Q: The target is an FAD-binding monooxygenase from Pseudomonadota: MKIGIVGAGLNGLAFALLLKRFGLKAEIFERGDGPRDAGSGIYLWPQGVQVLRFMIGDDRVLAAGQPIEYLDTHDRGGRLIHRQPVRLEGFEFPAPAVMFHRTRLFRLLREALDADAVAYNSACTGIEQDADGVTAHFADGRSRRFDLLVGADGVFSGVRGCIAPEAVATDTGVAACRGIVTFSDPALHGDRCQIFSYDGARVVTYPLDVRQGLRYWFYAYRHGGRPLLGKAAIMAQVSGLAEPLPAMIAATGPDAMISNRLHRVDGLDAWHRGRVVLLGDSAHAMLPTLGYGFTLGLENGFALAQALLCNCDATLESGLRRFDRRVRLRSREMVAVMSDLTDLFYFQKEGAVTRDSLQAHMARFRTLAETTLF

The starting design is a 69-residue minibinder: MKIEEKELTPEELVEYLEKKRKKENMEIYGFNYREDKKKGPFIALRFKKRINGKSVTTKSKDVKVYIKD

Predicted complex (target, then binder):
Amino acid sequence: MKIGIVGAGLNGLAFALLLKRFGLKAEIFERGDGPRDAGSGIYLWPQGVQVLRFMIGDDRVLAAGQPIEYLDTHDRGGRLIHRQPVRLEGFEFPAPAVMFHRTRLFRLLREALDADAVAYNSACTGIEQDADGVTAHFADGRSRRFDLLVGADGVFSGVRGCIAPEAVATDTGVAACRGIVTFSDPALHGDRCQIFSYDGARVVTYPLDVRQGLRYWFYAYRHGGRPLLGKAAIMAQVSGLAEPLPAMIAATGPDAMISNRLHRVDGLDAWHRGRVVLLGDSAHAMLPTLGYGFTLGLENGFALAQALLCNCDATLESGLRRFDRRVRLRSREMVAVMSDLTDLFYFQKEGAVTRDSLQAHMARFRTLAETTLF
Amino acid sequence: MKIEEKELTPEELVEYLEKKRKKENMEIYGFNYREDKKKGPFIALRFKKRINGKSVTTKSKDVKVYIKD
Repeated sequence: MKIGIVGAGLNGLAFALLLKRFGLKAEIFERGDGPRDAGSGIYLWPQGVQVLRFMIGDDRVLAAGQPIEYLDTHDRGGRLIHRQPVRLEGFEFPAPAVMFHRTRLFRLLREALDADAVAYNSACTGIEQDADGVTAHFADGRSRRFDLLVGADGVFSGVRGCIAPEAVATDTGVAACRGIVTFSDPALHGDRCQIFSYDGARVVTYPLDVRQGLRYWFYAYRHGGRPLLGKAAIMAQVSGLAEPLPAMIAATGPDAMISNRLHRVDGLDAWHRGRVVLLGDSAHAMLPTLGYGFTLGLENGFALAQALLCNCDATLESGLRRFDRRVRLRSREMVAVMSDLTDLFYFQKEGAVTRDSLQAHMARFRTLAETTLF
Repeated sequence: MKIEEKELTPEELVEYLEKKRKKENMEIYGFNYREDKKKGPFIALRFKKRINGKSVTTKSKDVKVYIKD
């Protein structure tokens, strides 16, 4: 079986590595001219870590990431509203939740792949299919033929555009600024993700490496169609929060801050068409409200690998349809929980974030997350 | 029934699955990720025989596969 993967982000690299772990080979095509990564935090729930440790082993996971135990939600004054243990009672595997510096995780995945696994300068510009295969066209005029093509090219996926042109990347109305900083304070704990919710905005922070004092923060707010906020405007918005949140953000240089509007995928009914299948944000981009996006991508990648290896169907397309039906309902419900939480945090009246409202949404989340695809 | 255990490289796993499908005419109907408390993660495989293009569950073989480097 000849497998092509479009996109060399985390989902593309992870799926190629998963295939390699099962003795399958894939070629990855990246539009950029070399390995690229923006500094950010990656939150992996135990479900995602369980897939990751299968590919690279426990020692490398723990050397590259920071395990945590809790997800804590606070009000503007720093009062604890809700604590969610990240080890879910219904999840029978031993994996912890682990926070990663995105660059460290990217390097870890890339180093585990063959040196020639990624073809750079290879923007996919078109896809054509017939009964016997799929042909990918590239910007340099070359074409490549595969039995299976996987779109792992993010929320603005060109592959999705080819197989489901009615599906779109929707601006959620939320913008985010992110930073990584060396910063320590007794109120910022090494064993948890801390969320501070207020007035249509959130600050999220978690450790990346407690020994080095390395910490990630994420500030999200309603953008209202306005330009992205710079550091000075963000500082004005967070100045009323309990210390040390303003101090942590102030300590982050403006060149270490990354801002963007957040998008989700809408209108995608099926994740495959013929011999083309979508994985990761290309299929299920959602707001990072509970940090489940890459975890979901890893879970769905494992389910796709299972479908390919079982090969109990008469055709590849029928196997992809079975995969799609297996993962789509759970993935849609996870996106729905994230959308409902997004509405709660950013679009409801002041005071809507309570212990009771969080408990209700977290119960829905736990039920879905505990339903493993393994 | 006896549970068979194997330690296979990725390449040996592919060869093993192809042998089951092509030489033994088996369908892979179970492919489950599991965890052994001492030995760590493994793949639980289940097979059934294909007869006249249909899958027949007359005997099931359970195989634990630990993937090695």

Where does it sit?

A: On a mostly helical site, where target Phe22, Phe54, Phe302 and Leu309 offer nonpolar surface alongside Arg21, Gln50, Arg53 and Gln306. The binder meets it with its first helix and several strands. All structures and binding effects here are computed estimates, untested by experiment.

Q: Does Phe31His make it a better or a worse binder?

A: A far worse one, by prediction. On the binder's second strand, Phe31 lies against target Phe22, Gln306, Leu309 and Cys310. Histidine adds a hydrogen bond to Gln306 and reaches Phe302, but loses Leu309 and Cys310. This patch apparently prefers the larger, nonpolar ring.

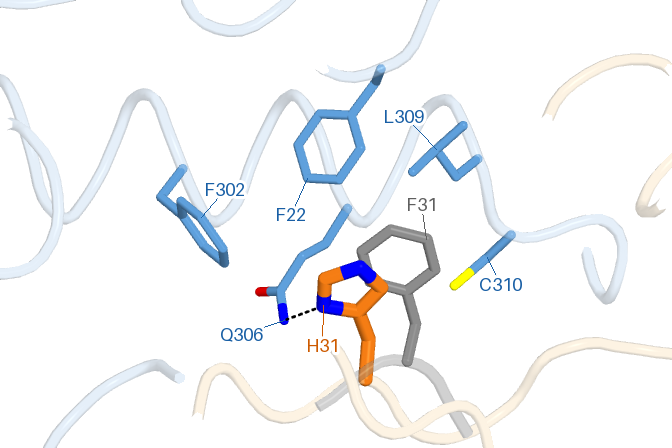
Phe31His, with the old side chain gray, the new one orange, and target Phe22, Phe302, Gln306, Leu309 and Cys310 blue. Dashes in these pictures mark polar contacts in a single prediction; the discussion ignores those that don't recur across predictions.

Q: Is Glu35Ser with Ile43Val beneficial for engaging the target?

A: No, the pair is predicted to be detrimental. Serine gives up a salt bridge to target Arg53 and a hydrogen bond to Gln50, gaining a backbone bond with Glu92. Valine, on the third strand, keeps target Phe54 but loses Phe22. The binder also shifts, and neither substitution can be blamed alone.

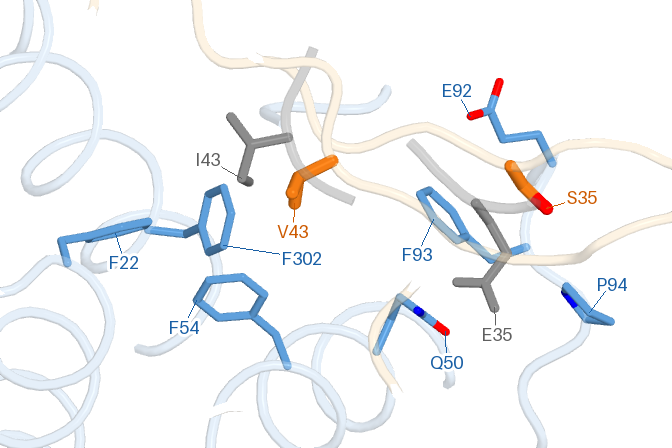
Glu35Ser and Ile43Val among target Phe22, Gln50, Phe54, Glu92 and Phe93.

Q: I only have budget for mutants that improve binding. Does Pro10Tyr with Phe42Tyr qualify?

A: It qualifies; predicted binding goes up, making this the current lead. In the first helix, Pro10 rests on target Arg21. Tyrosine keeps that contact, adds Met55, and hydrogen-bonds to the target backbone at Phe54, Met55 and Ile56. Binder position 42 has no lasting contact either way, so Tyr10 is the likelier contributor, though its effect is not isolated.

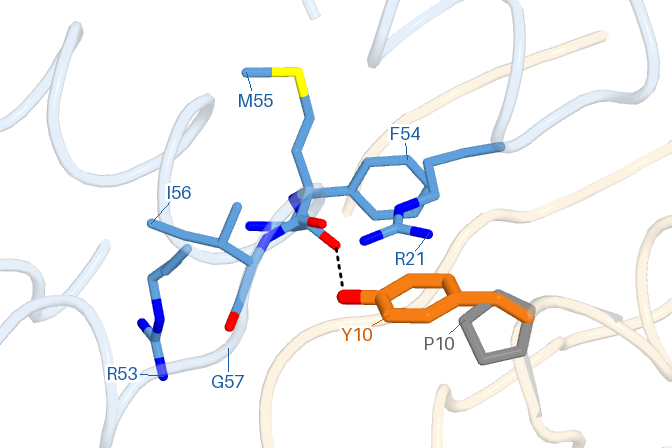
Pro10Tyr near target Arg21, Phe54, Met55 and Ile56, with the old binder overlaid on the new pose.

Q: Does Val14Glu make the current lead stickier?

A: No, less sticky in the model. Binder Val14 sits against target Gly23, whereas glutamate forms salt bridges with Lys20 and Arg21. Meanwhile, binder Tyr10 and Tyr33 each lose a hydrogen bond to the target backbone, which may outweigh the new charge pairs.

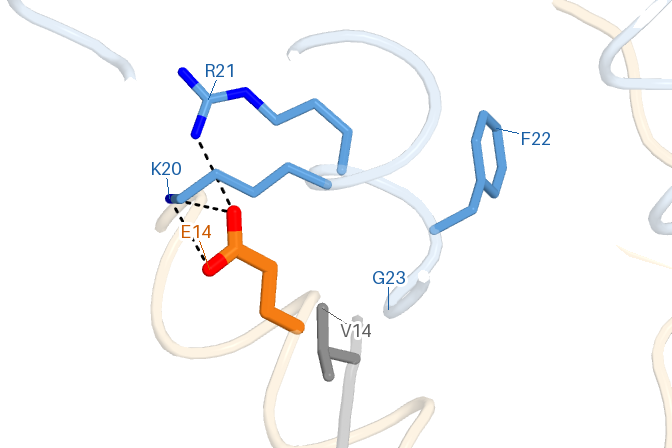
Val14Glu beside target Lys20, Arg21, Phe22 and Gly23.

Q: Is the binder better or worse with Ile43Arg?

A: Much worse, the prediction says. Isoleucine touches both target Phe22 and Phe54. Arginine hydrogen-bonds to the backbone of Arg53 and Phe54 but leaves Phe22, and a charge probably sits poorly against this aromatic surface.

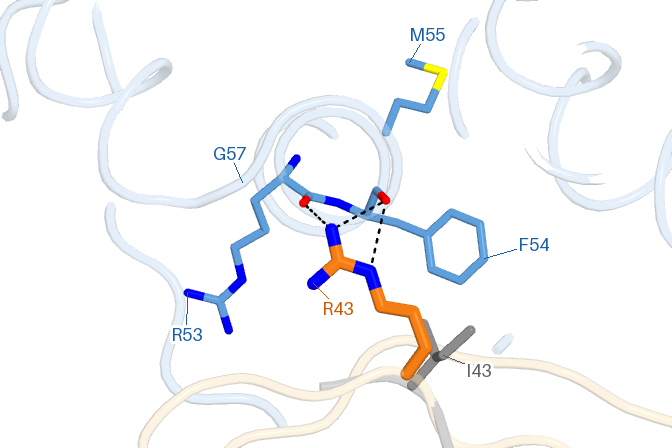
Ile43Arg near target Arg53, Phe54, Met55 and Gly57, with the old binder overlaid on the new pose.

Q: Can Tyr10Asp with Ile28Tyr be regarded as beneficial?

A: No, it is computed to be severely detrimental. In the current lead, Tyr10 bonds to the target backbone and Ile28 lies against target Leu309 and Cys310. The mutant cannot be placed reliably, so there are no new contacts to interpret. Aspartate's short reach or tyrosine's bulk could be responsible.

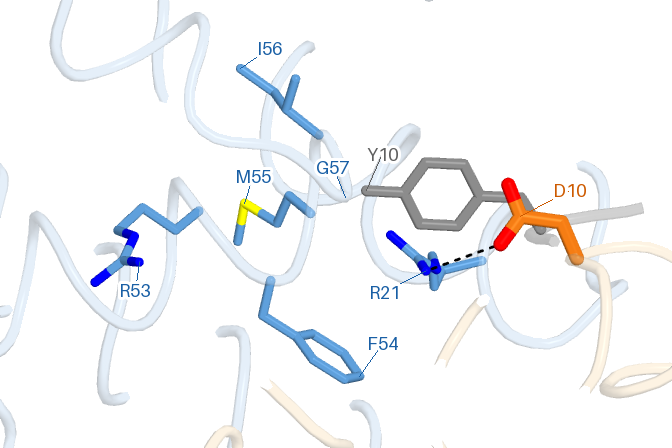
Tyr10Asp with target Arg21 and the stretch from Arg53 to Gly57.

Q: Does Ile43Thr earn a place in my budget?

A: It doesn't; predicted binding falls sharply. Threonine retains target Phe54 but loses Phe22, and binder Ile67 comes off Phe54. Since threonine is uncharged, this position seems to need nonpolar bulk as well as neutrality.

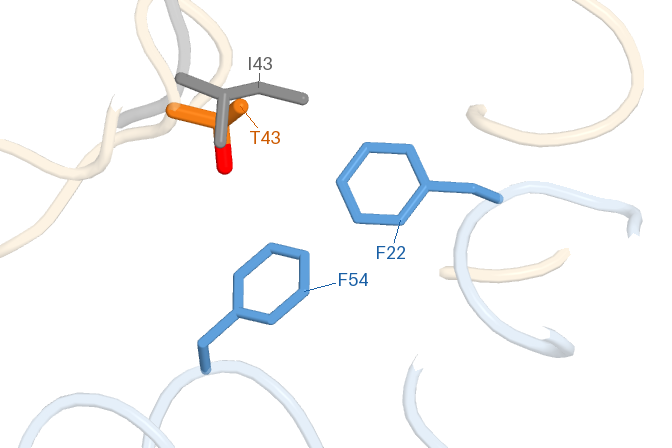
Ile43Thr beside target Phe22 and Phe54.

Q: Do Val14Gln and Tyr33Val together make it stickier?

A: No, about equally sticky as modeled, so neither is kept. On the second strand, Val33 loses tyrosine's hydrogen bonds to target Gln50 but still touches Gln50, Phe54, Phe302 and Phe374. Binder Gln14 keeps target Gly23 and bonds to the backbone of Lys20. Tyrosine's bonds may be dispensable, or the substitutions may offset each other.

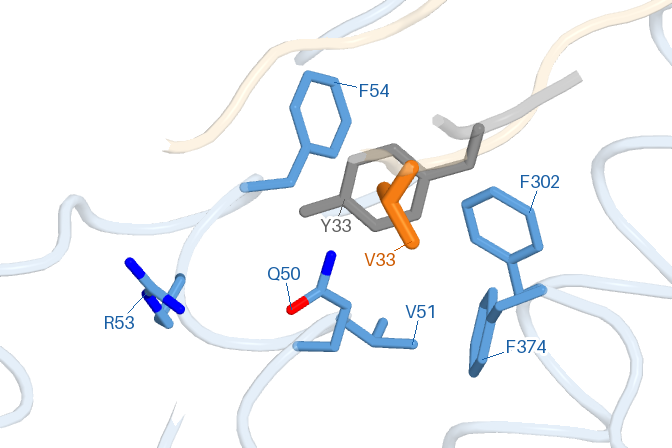
Tyr33Val among target Gln50, Phe54, Phe302 and Phe374.

Q: Does Met26Val with Tyr33Leu give a better or a worse binder?

A: Neither; predicted binding stays comparable, and the current lead stands. Leucine drops the hydrogen bonds to target Gln50, keeps tyrosine's packing partners and adds Val51. Binder position 26 makes no consistent target contact before or after.

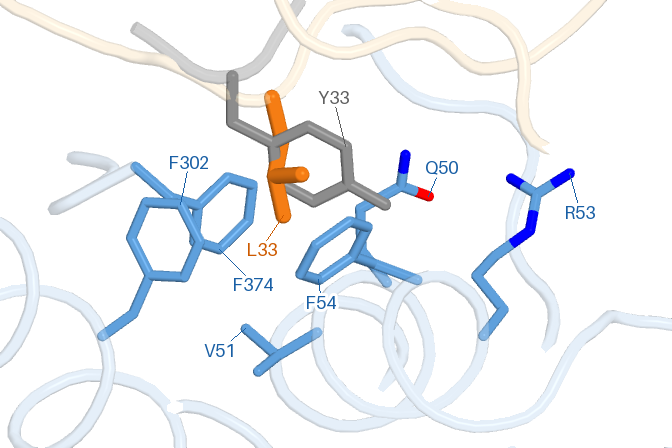
Tyr33Leu among target Gln50, Val51, Phe54, Phe302 and Phe374.

Q: Is Ile43Lys beneficial for engagement?

A: No, it is expected to be detrimental. Lysine lies along target Phe54 and bonds to its backbone, but misses Phe22, as valine, arginine and threonine do. That shared loss suggests that spanning both rings matters.

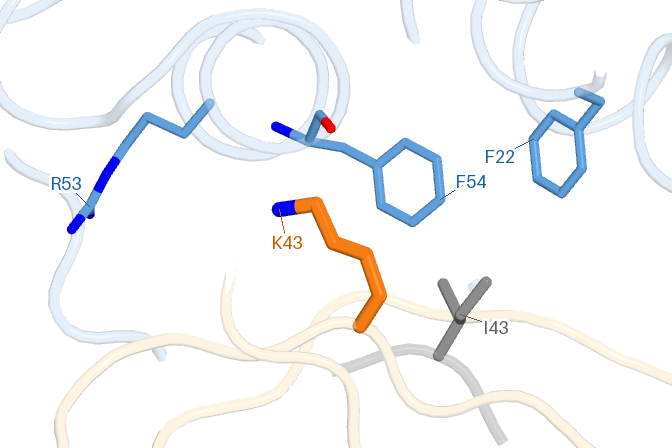
Ile43Lys beside target Phe22, Arg53 and Phe54.

Q: Does Tyr33Leu alone qualify for the budget?

A: It does; modeled binding goes up, and this becomes the current lead. Leucine again trades the hydrogen bonds to target Gln50 for contact with Val51, while staying against Phe54, Phe302 and Phe374. A hydrocarbon side chain plausibly suits this greasy pocket, and leucine reaches further than valine. The comparison also suggests that Met26Val cancels the benefit, for reasons the contacts leave unclear.

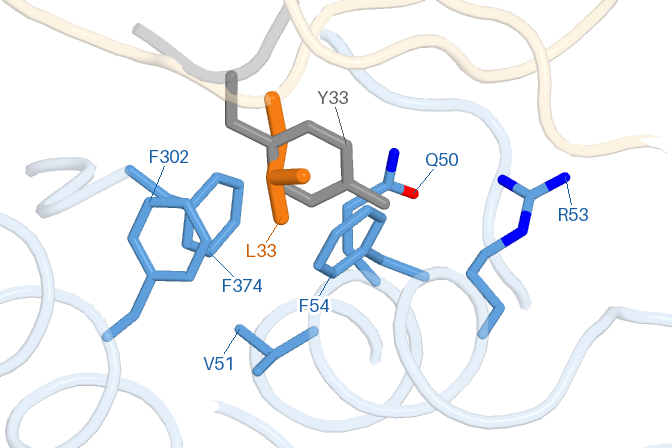
Tyr33Leu with target Gln50, Val51, Phe54, Phe302 and Phe374.

Q: Is that lead stickier with Val14Ala and Glu35Tyr?

A: No, it is predicted to be less sticky. Alanine only grazes the target around Gly23. Tyrosine lies against target Arg53, Phe93 and Pro94, but lacks glutamate's salt bridge to Arg53 and hydrogen bond to Gln50. Either substitution could account for the decline.

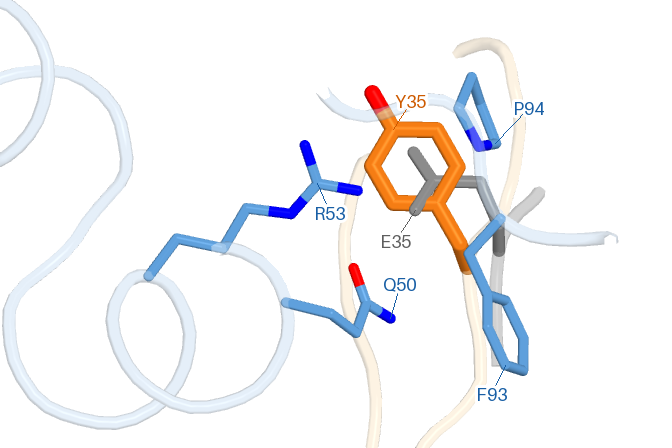
Glu35Tyr beside target Gln50, Arg53, Phe93 and Pro94.

Q: Better or worse with Glu24Pro?

A: Worse, according to the model. Neither residue has a lasting target contact, so any effect is presumably indirect. Proline may disturb the first helix; elsewhere, binder Tyr10 loses a hydrogen bond to target Gly57, and binder Tyr29 leaves target Cys312.

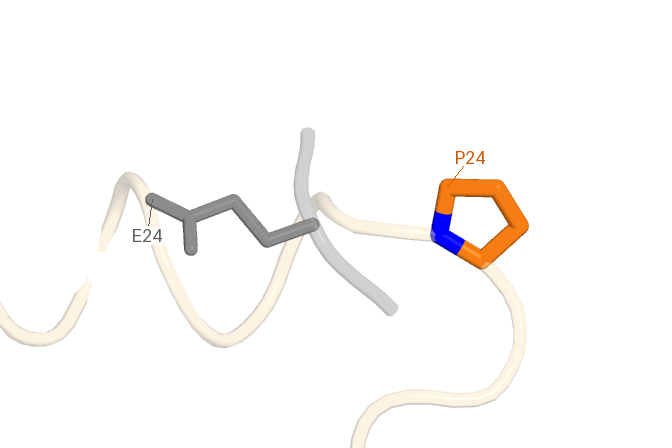
Glu24Pro, with the old binder overlaid on the new pose and no target residue close enough to draw.

Q: Can Glu27Val with Gly30Glu be counted as beneficial?

A: No, the computed effect is detrimental. Binder Glu27 hydrogen-bonds to target Asn311, while valine touches Cys312 instead. Binder Gly30 just brushes target Cys310, and glutamate there finds no steady partner. A new salt bridge from binder Arg50 to target Asp313 apparently fails to compensate, and the two substitutions' effects cannot be separated.

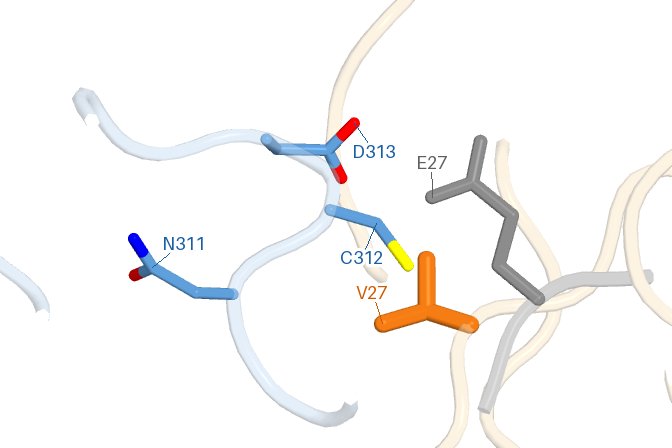
Glu27Val beside target Asn311, Cys312 and Asp313.

Q: Which design comes out best overall?

A: The one carrying Pro10Tyr, Tyr33Leu and Phe42Tyr, which has a confidently modeled interface and is predicted to bind better than the start: MKIEEKELTYEELVEYLEKKRKKENMEIYGFNLREDKKKGPYIALRFKKRINGKSVTTKSKDVKVYIKD

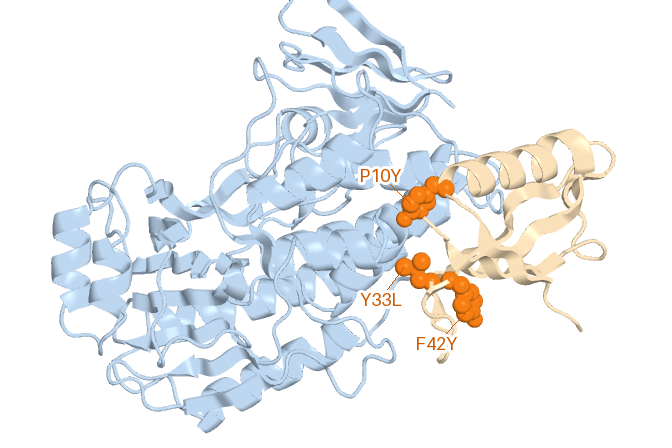
The final complex, with the target pale blue, the binder pale orange, and side chains that differ from the start as orange spheres.

Q: What does this target want from a binder?

A: The predictions favor a nonpolar core: binder Phe31 against target Phe22, Leu309 and Cys310; binder Leu33 reaching target Val51 among the phenylalanines; and binder Ile43 spanning target Phe22 and Phe54. Around it, they favor Val14 over glutamate beside target Gly23. On evidence from paired substitutions only, they also favor Tyr10 bonding to the target backbone, Glu35 pairing with target Arg53, and Glu27 bonding to target Asn311.

They disfavor histidine at binder position 31, polar or charged side chains at 43, and proline at 24. In the core, an added hydrogen bond is not predicted to repay lost nonpolar packing.